The binder covers a largely helical surface of a TipAS antibiotic-recognition domain-containing protein from Actinomycetes. This surface is rich in tyrosine and phenylalanine, with a histidine on a helix and a tryptophan in a loop, so it offers both nonpolar faces and hydrogen-bonding groups.

Target sequence: MTDARAGVRPGSAAANELAERHRASVGAYFDCAHSMQVCLGRPFVTDPGYRAFYDGVAPGLAVWLRDVVDANARAHGVDPEAAVWE

The binder is a nanobody (VHH) with the starting sequence: QVQLQESGGGLVQAGGSLRLSCAASGRTIINYAMGWFRQAPGKEREFVATVIGSPGKTVYADFVKGRFTLSRDNAKNMVYLQMNSLKPEDTAVYYCGANLFFAGLDDPSAYNYWGQGTQVTVSS

Co-folded model of the target and the binder:
């Protein structure tokens, strides 16, 4: 997991592609807008259960995942701090 | 860290109704992605319904759409599955699960926490 972060920074083309693949995977079930994906990413750092799970896989993974989602949203015109579930 | 407990199962006649409940404790992650699955003897665990996000988007398996309604009470940390027009084919152990990946909503391997299950038996 540390190796994946070393070469893939939030906001990079590779990171944006990963975020879009995740959004498409959720989108198999309903139309998942970038603002909705941002909302799904917030618990990675704000919910102790989510944080403990992902940081147990690799140190700092929870924050990295949230940052990747937020940066991709910015690249698509969505302000992560203003994003809402719609 | 998250404990899930199902209730509301039982024996019911075909055409009848049951309401399943899933109580979450330990953490309040129930607000994000919570699903119901079922497992009949000799079969794999099968997707029924999931709610994701807040206030929430609900996804149903094709075979139960229209008969079952998934709802969530965030204040009580509860998820409910209202099952109407029950058929003998609905007989199974029903499981409540929590999905922290926000992908694979119909894939039981994507769910991180599970309850013990509640038996639903629909007689003809």
């Amino acid at each position: 997991m540390t190796d994946a972060r070393a070469g893939v920074r939030p906001g990079s083309a590779a990171a944006n592609e990963l975020a879009e693949r995740h959004r498409a995977s959720v989108g198999a079930y309903f139309d998942c807008a970038h603002s909705m994906q941002v909302c799904l990413g917030r618990p990675f750092v704000t919910d102790p259960g989510y944080r403990a799970f992902y940081d147990g896989v690799a140190p700092g993974l929870a924050v990295w995942l949230r940052d990747v989602v937020d940066a991709n949203a910015r690249a698509h015109g969505v302000d992560p701090e203003a994003a809402v579930w719609e | 860290q998250v404990q899930l407990q199902e209730s509301g199962g039982g024996l019911v006649q075909a055409g009848g109704s049951l309401r399943l409940s899933c109580a979450a404790s330990g953490r309040t992650i129930i607000n994000y992605a919570m699903g119901w699955f079922r497992q009949a003897p000799g079969k794999e665990r099968e997707f029924v319904a999931t709610v994701i996000g807040s206030p929430g988007k609900t996804v149903y398996a094709d075979f139960v759409k229209g008969r079952f309604t998934l709802s969530r009470d965030n204040a009580k940390n509860m998820v409910y599955l209202q099952m109407n027009s029950l058929k003998p084919e609905d007989t199974a152990v029903y499981y409540c699960g929590a999905n922290l990946f926000f992908a694979g909503l119909d894939d039981p391997s994507a769910y991180n926490y599970w309850g013990q299950g509640t038996q639903v038996t629909v007689s003809s």

Residues are numbered sequentially along each chain, not by an antibody scheme. All structures and effects on binding are computed rather than measured, and reflect how a structure prediction model rates the interface. Each variant is compared with the parent sequence, the best design up to that point.

The first variant pairs K57F with V59M in CDR2, where K57 lies against target F30 and W85, and V59 against target Y29. The modelled interface deteriorates. The variant cannot be placed reliably on the target, so its contacts are unknown; the bulkier side chains may fit poorly, but neither can be blamed individually.

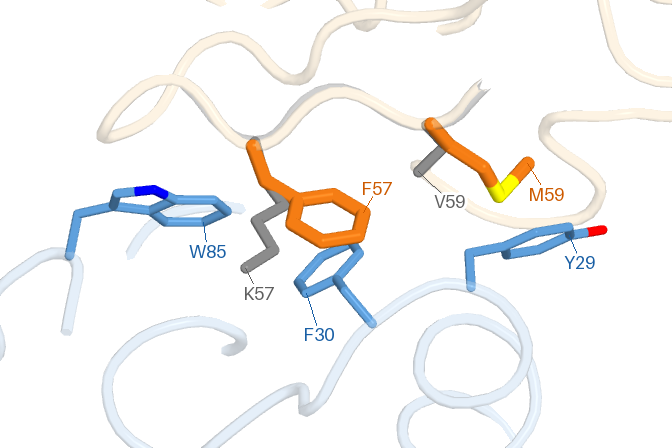
K57F and V59M laid onto the earlier pose near target Y29, F30 and W85, with old side chains gray, new ones orange and target residues blue. The close-ups each come from a single predicted structure, whose polar contacts are dashed; the text follows the consensus of the predictions, so the two can differ.

S54Y replaces a CDR2 serine that only grazes target W85. Predicted affinity is lower. No dependable pose emerges, and so the contacts offer no explanation.

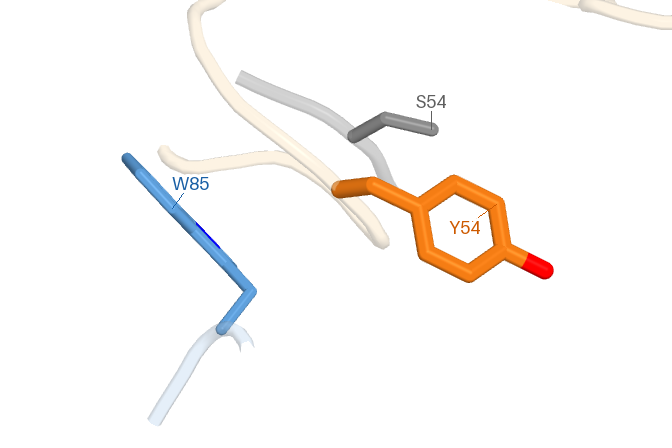
S54Y beside target W85.

I52F alters a CDR2 isoleucine that rests on target F30 and L40. The mutation is predicted to be damaging. The new binding geometry is uncertain, but a rigid ring may not fit a space that accommodates a branched aliphatic chain, even though both are hydrophobic.

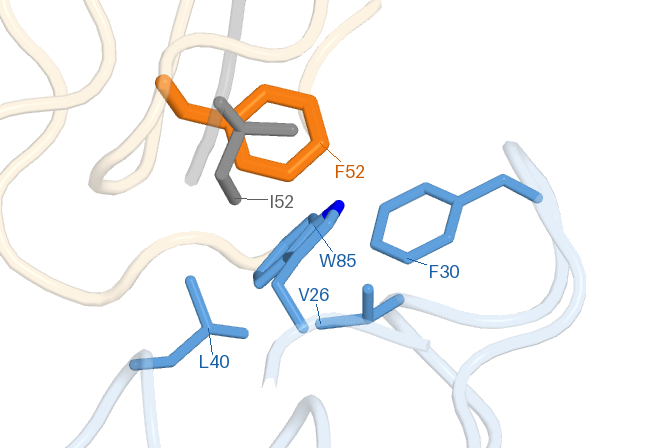
I52F with target V26, F30, L40 and W85.

S54G and L105K together change the serine near target W85 and a CDR3 leucine that meets target Y29 through packing and a backbone hydrogen bond. The variant comes out behind in the prediction, with no well-defined pose. A charge in place of leucine may suit the tyrosine ring poorly, although added flexibility from the glycine could also contribute.

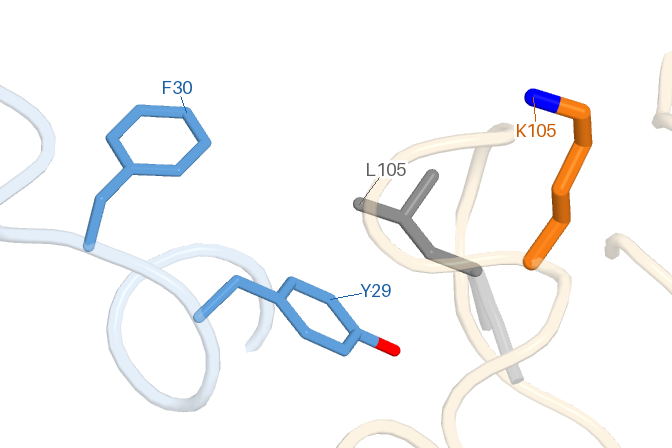
L105K beside target Y29 and F30.

In CDR3, L100E replaces a leucine that lies against target Y50 and F53 and has a backbone hydrogen bond with target Y54. The modelled interface deteriorates, and the new contacts cannot be assigned. A plausible cause is the cost of stripping water from a carboxylate among aromatic rings.

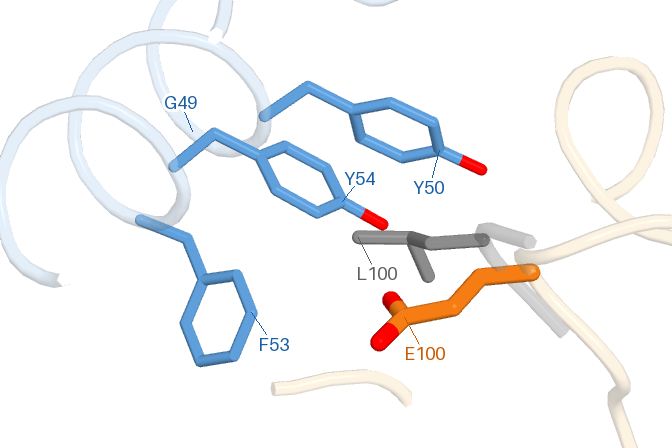
L100E with target G49, Y50, F53 and Y54.

V59P substitutes the valine that contacts target Y29. Predicted affinity is lower, and the binder's placement is uncertain. Proline lacks an amide hydrogen and restricts the backbone, which may distort this end of CDR2.

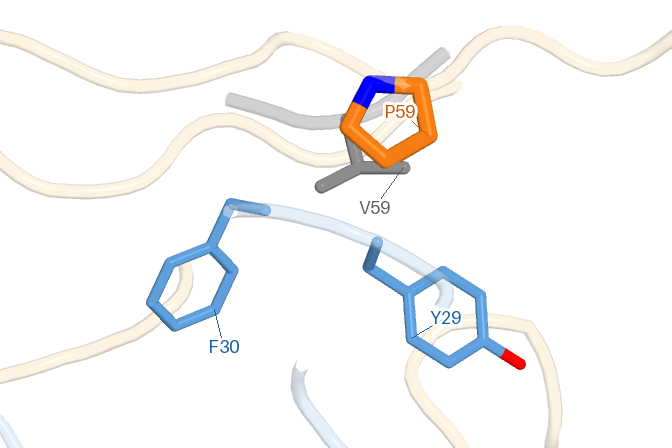
V59P near target Y29 and F30.

S54R with L100S changes both the serine bordering target W85 and the leucine on target Y50 and F53. The pair is predicted to be damaging and yields no trustworthy pose. Loss of the leucine's nonpolar surface would agree with the L100E result, but the arginine's effect cannot be separated out.

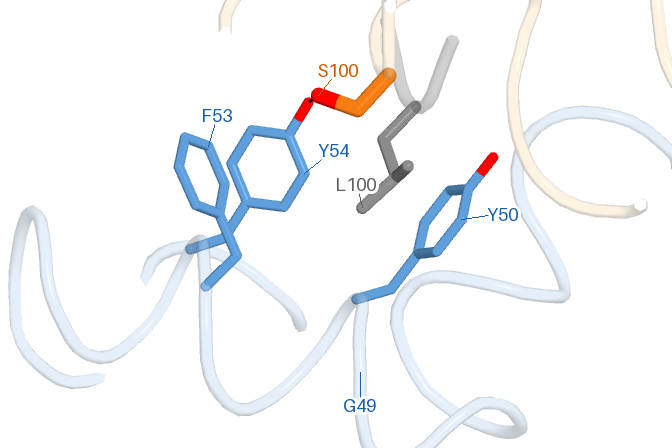
L100S with target G49, Y50, F53 and Y54.

G56S and L105I replace a CDR2 glycine that brushes target W85 and the leucine on target Y29. The combination is predicted to be tolerated, coming out about level, and the parent sequence is retained. The pose is again unresolved, though isoleucine may preserve the nonpolar character that lysine gives up at binder position 105.

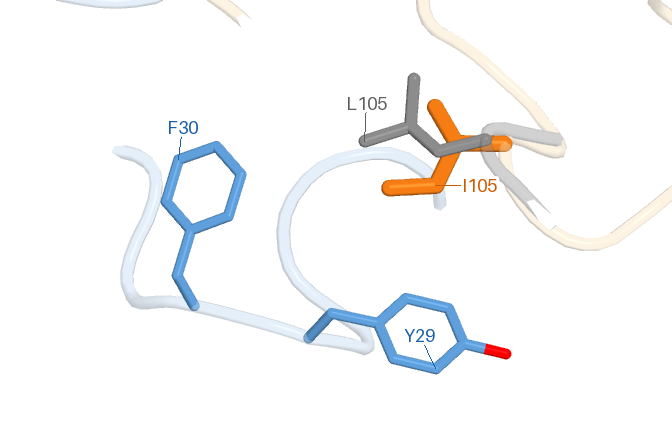
L105I beside target Y29 and F30.

L100P returns to the leucine that contacts target Y50, F53 and Y54. It comes out behind in the prediction. Without a reliable structure the reason is conjecture: proline has less reach toward the rings and may bend the loop away from its backbone hydrogen bond.

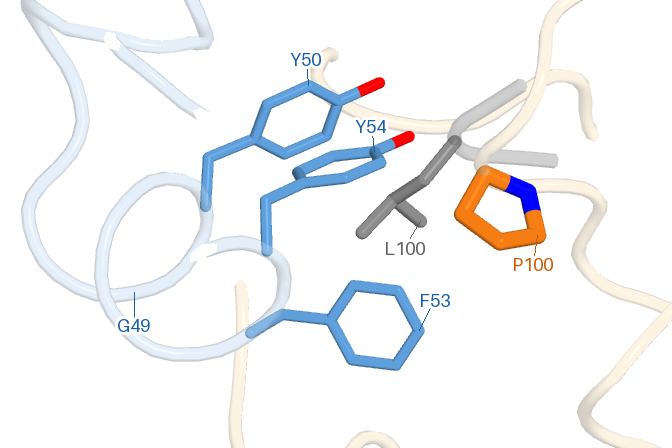
L100P with target G49, Y50, F53 and Y54.

F101G changes the adjacent CDR3 residue, which rests on target Y54 and forms a backbone hydrogen bond with target H22. The modelled interface improves, and the variant becomes the parent sequence. G101 only skims target Y50, while the backbone hydrogen bond of binder L100 moves from target Y54 to Y50. Glycine may let the loop settle in a way that outweighs the lost aromatic contact.

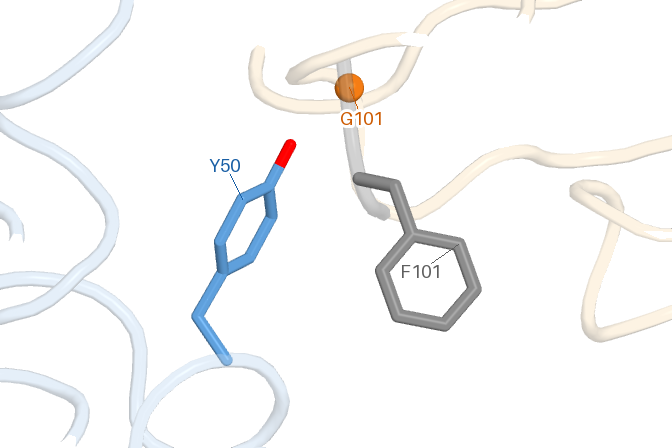
F101G near target Y50, with the old binder laid onto the new pose.

N99Q and G104M alter CDR3 residues in marginal contact with target Y50 and Y29, respectively. Predicted affinity is higher, and both mutations are carried forward. The new residues touch the same tyrosines just as lightly, but the backbone hydrogen bond of binder L100 returns from target Y50 to Y54. Direct contacts do not explain the gain, which may reflect a change in loop shape caused by either mutation or both.

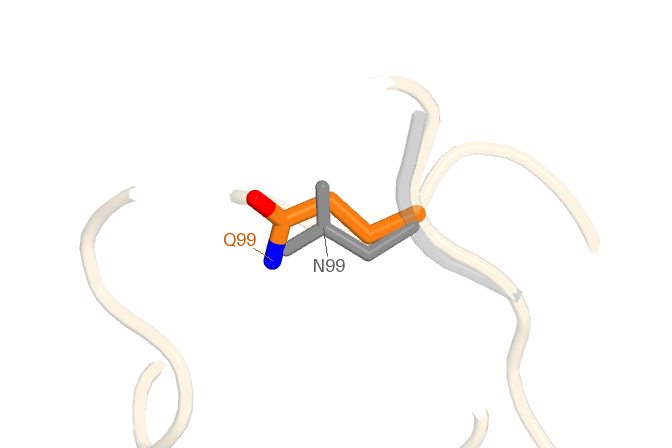
N99Q, with no target residue near enough to be drawn.

I52F is next combined with K57L. In the parent sequence, I52 contacts target F30 and L40, and K57 lies along target F30, M36 and W85. The variant comes out far behind in the prediction and has no dependable pose. I52F is already unfavorable alone in the starting design, and leucine may lack the reach of lysine, but their shares here are unknown.

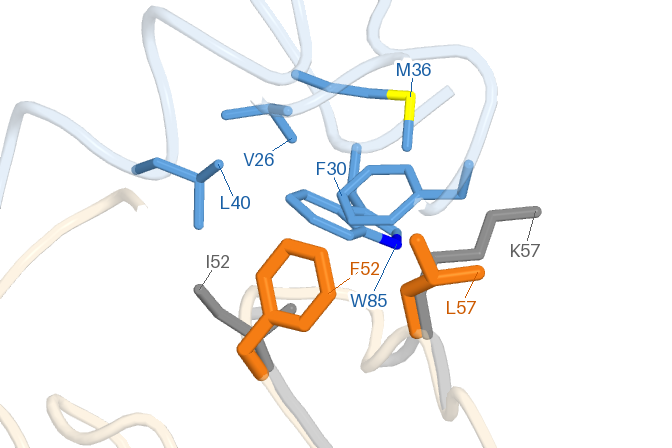
K57L and I52F laid onto the earlier pose, with target V26, F30, M36, L40 and W85.

S54Y is now made in the parent sequence with the altered CDR3, where the serine still grazes target W85. Predicted affinity is essentially unchanged, and the mutation is not kept. The tyrosine makes equally scant contact with that tryptophan. Its earlier penalty suggests that the effect depends on the rest of the binder, although neither background shows a benefit.

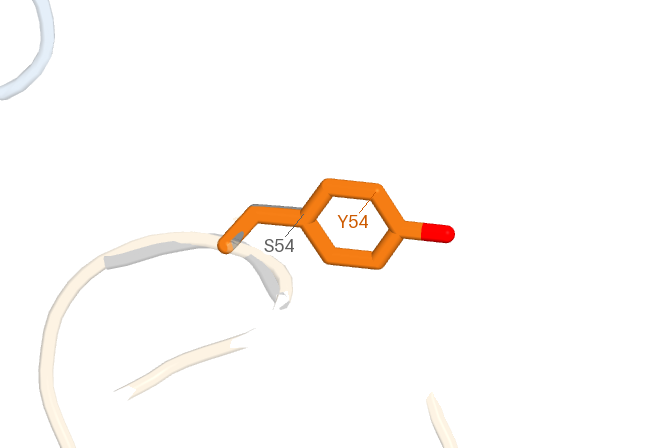
S54Y, with no target residue close enough to appear.

G56N replaces the glycine at the edge of target W85. The modelled interface deteriorates sharply. N56 has no persistent contact with the target, and in CDR3, binder F102 loses its packing against target H22 and F44. Asparagine may disturb the CDR2 turn and shift the binder; since the smaller serine is tolerated alongside L105I, glycine itself may not be strictly required.

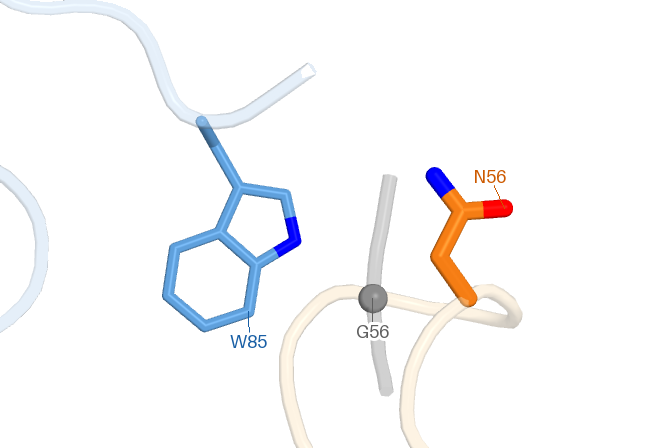
G56N beside target W85.

F102S exchanges the CDR3 phenylalanine that sits against target H22, L40 and F44. The mutation is predicted to be advantageous and joins the parent sequence. S102 keeps the contact with target L40 and engages target H22 through backbone and side-chain hydrogen bonding. Pairing with the histidine's polar ring probably more than offsets the lost bulk.

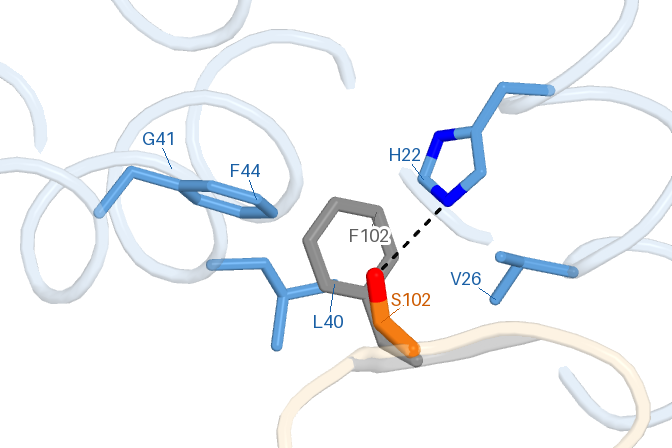
F102S with target H22, V26, L40, G41 and F44.

G53P and S54Y change neighboring CDR2 residues, the glycine lightly touching target L40 and W85 and the serine only target W85. Predicted affinity is much lower. P53 makes no stable contact, although the new tyrosine packs against target C39 and W85, binder R27 gains target P48, and binder I52 gains target W85. Meanwhile, I52 loses target L40, binder K57 loses target M36, and binder S102 loses its backbone hydrogen bond with target H22. The earlier tolerance of S54Y points toward proline, or the combination, reshaping the loop at the expense of more useful contacts.

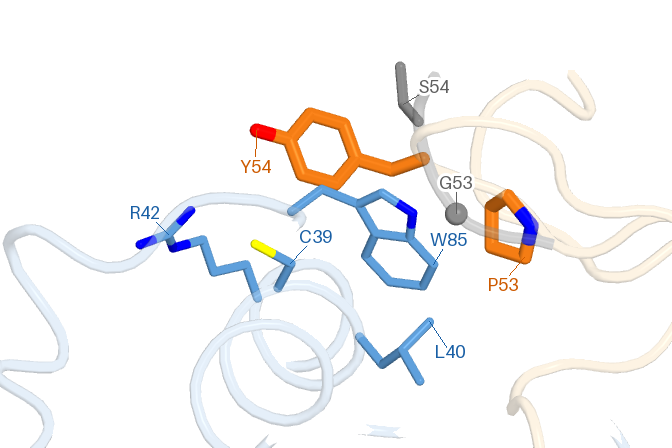
S54Y and G53P with target C39, L40, R42 and W85.

The best design overall carries N99Q, F101G, F102S and G104M, all in CDR3. It comes out far ahead of the starting design in the prediction, and its interface is modelled with confidence.

Final sequence: QVQLQESGGGLVQAGGSLRLSCAASGRTIINYAMGWFRQAPGKEREFVATVIGSPGKTVYADFVKGRFTLSRDNAKNMVYLQMNSLKPEDTAVYYCGAQLGSAMLDDPSAYNYWGQGTQVTVSS

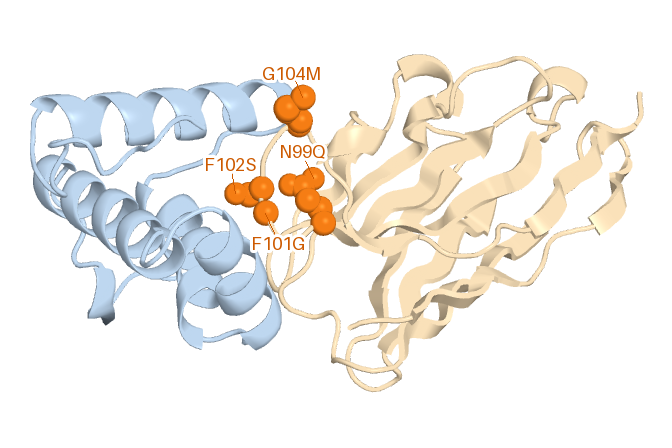
The final complex, with the target pale blue, the binder pale orange and side chains that differ from the start shown as orange spheres.

Against this target, the predictions favor aliphatic packing on the aromatic surface, supported by well-placed hydrogen bonds. In CDR3, this means leucine at 100 against target G49, Y50 and F53, glycine at 101 with a backbone hydrogen bond to target Y50, and a small polar residue at 102 to pair with target H22. Target Y29 is held by a nonpolar residue at binder position 105 and by hydrogen bonding from binder D106. In CDR2, the preferred residues remain I52 on target F30 and L40, the long K57 across target F30, M36 and W85, and V59 on target Y29. Binder P55 covers target W85, and in CDR1, N31 and Y32 together engage target P43, D47 and Y50, although these binder positions, like D106, are untested by mutation.

The predictions disfavor replacing binder L100 with glutamate or proline, enlarging binder I52 to phenylalanine, and placing asparagine at 56 or proline at 59. Lysine at 105 and proline at 53 are also suspect, though only on the evidence of paired mutations. Aromatic as the target is, no variant that adds an aromatic ring to CDR2 comes out ahead, whereas exchanging the CDR3 phenylalanines for small residues raises predicted affinity.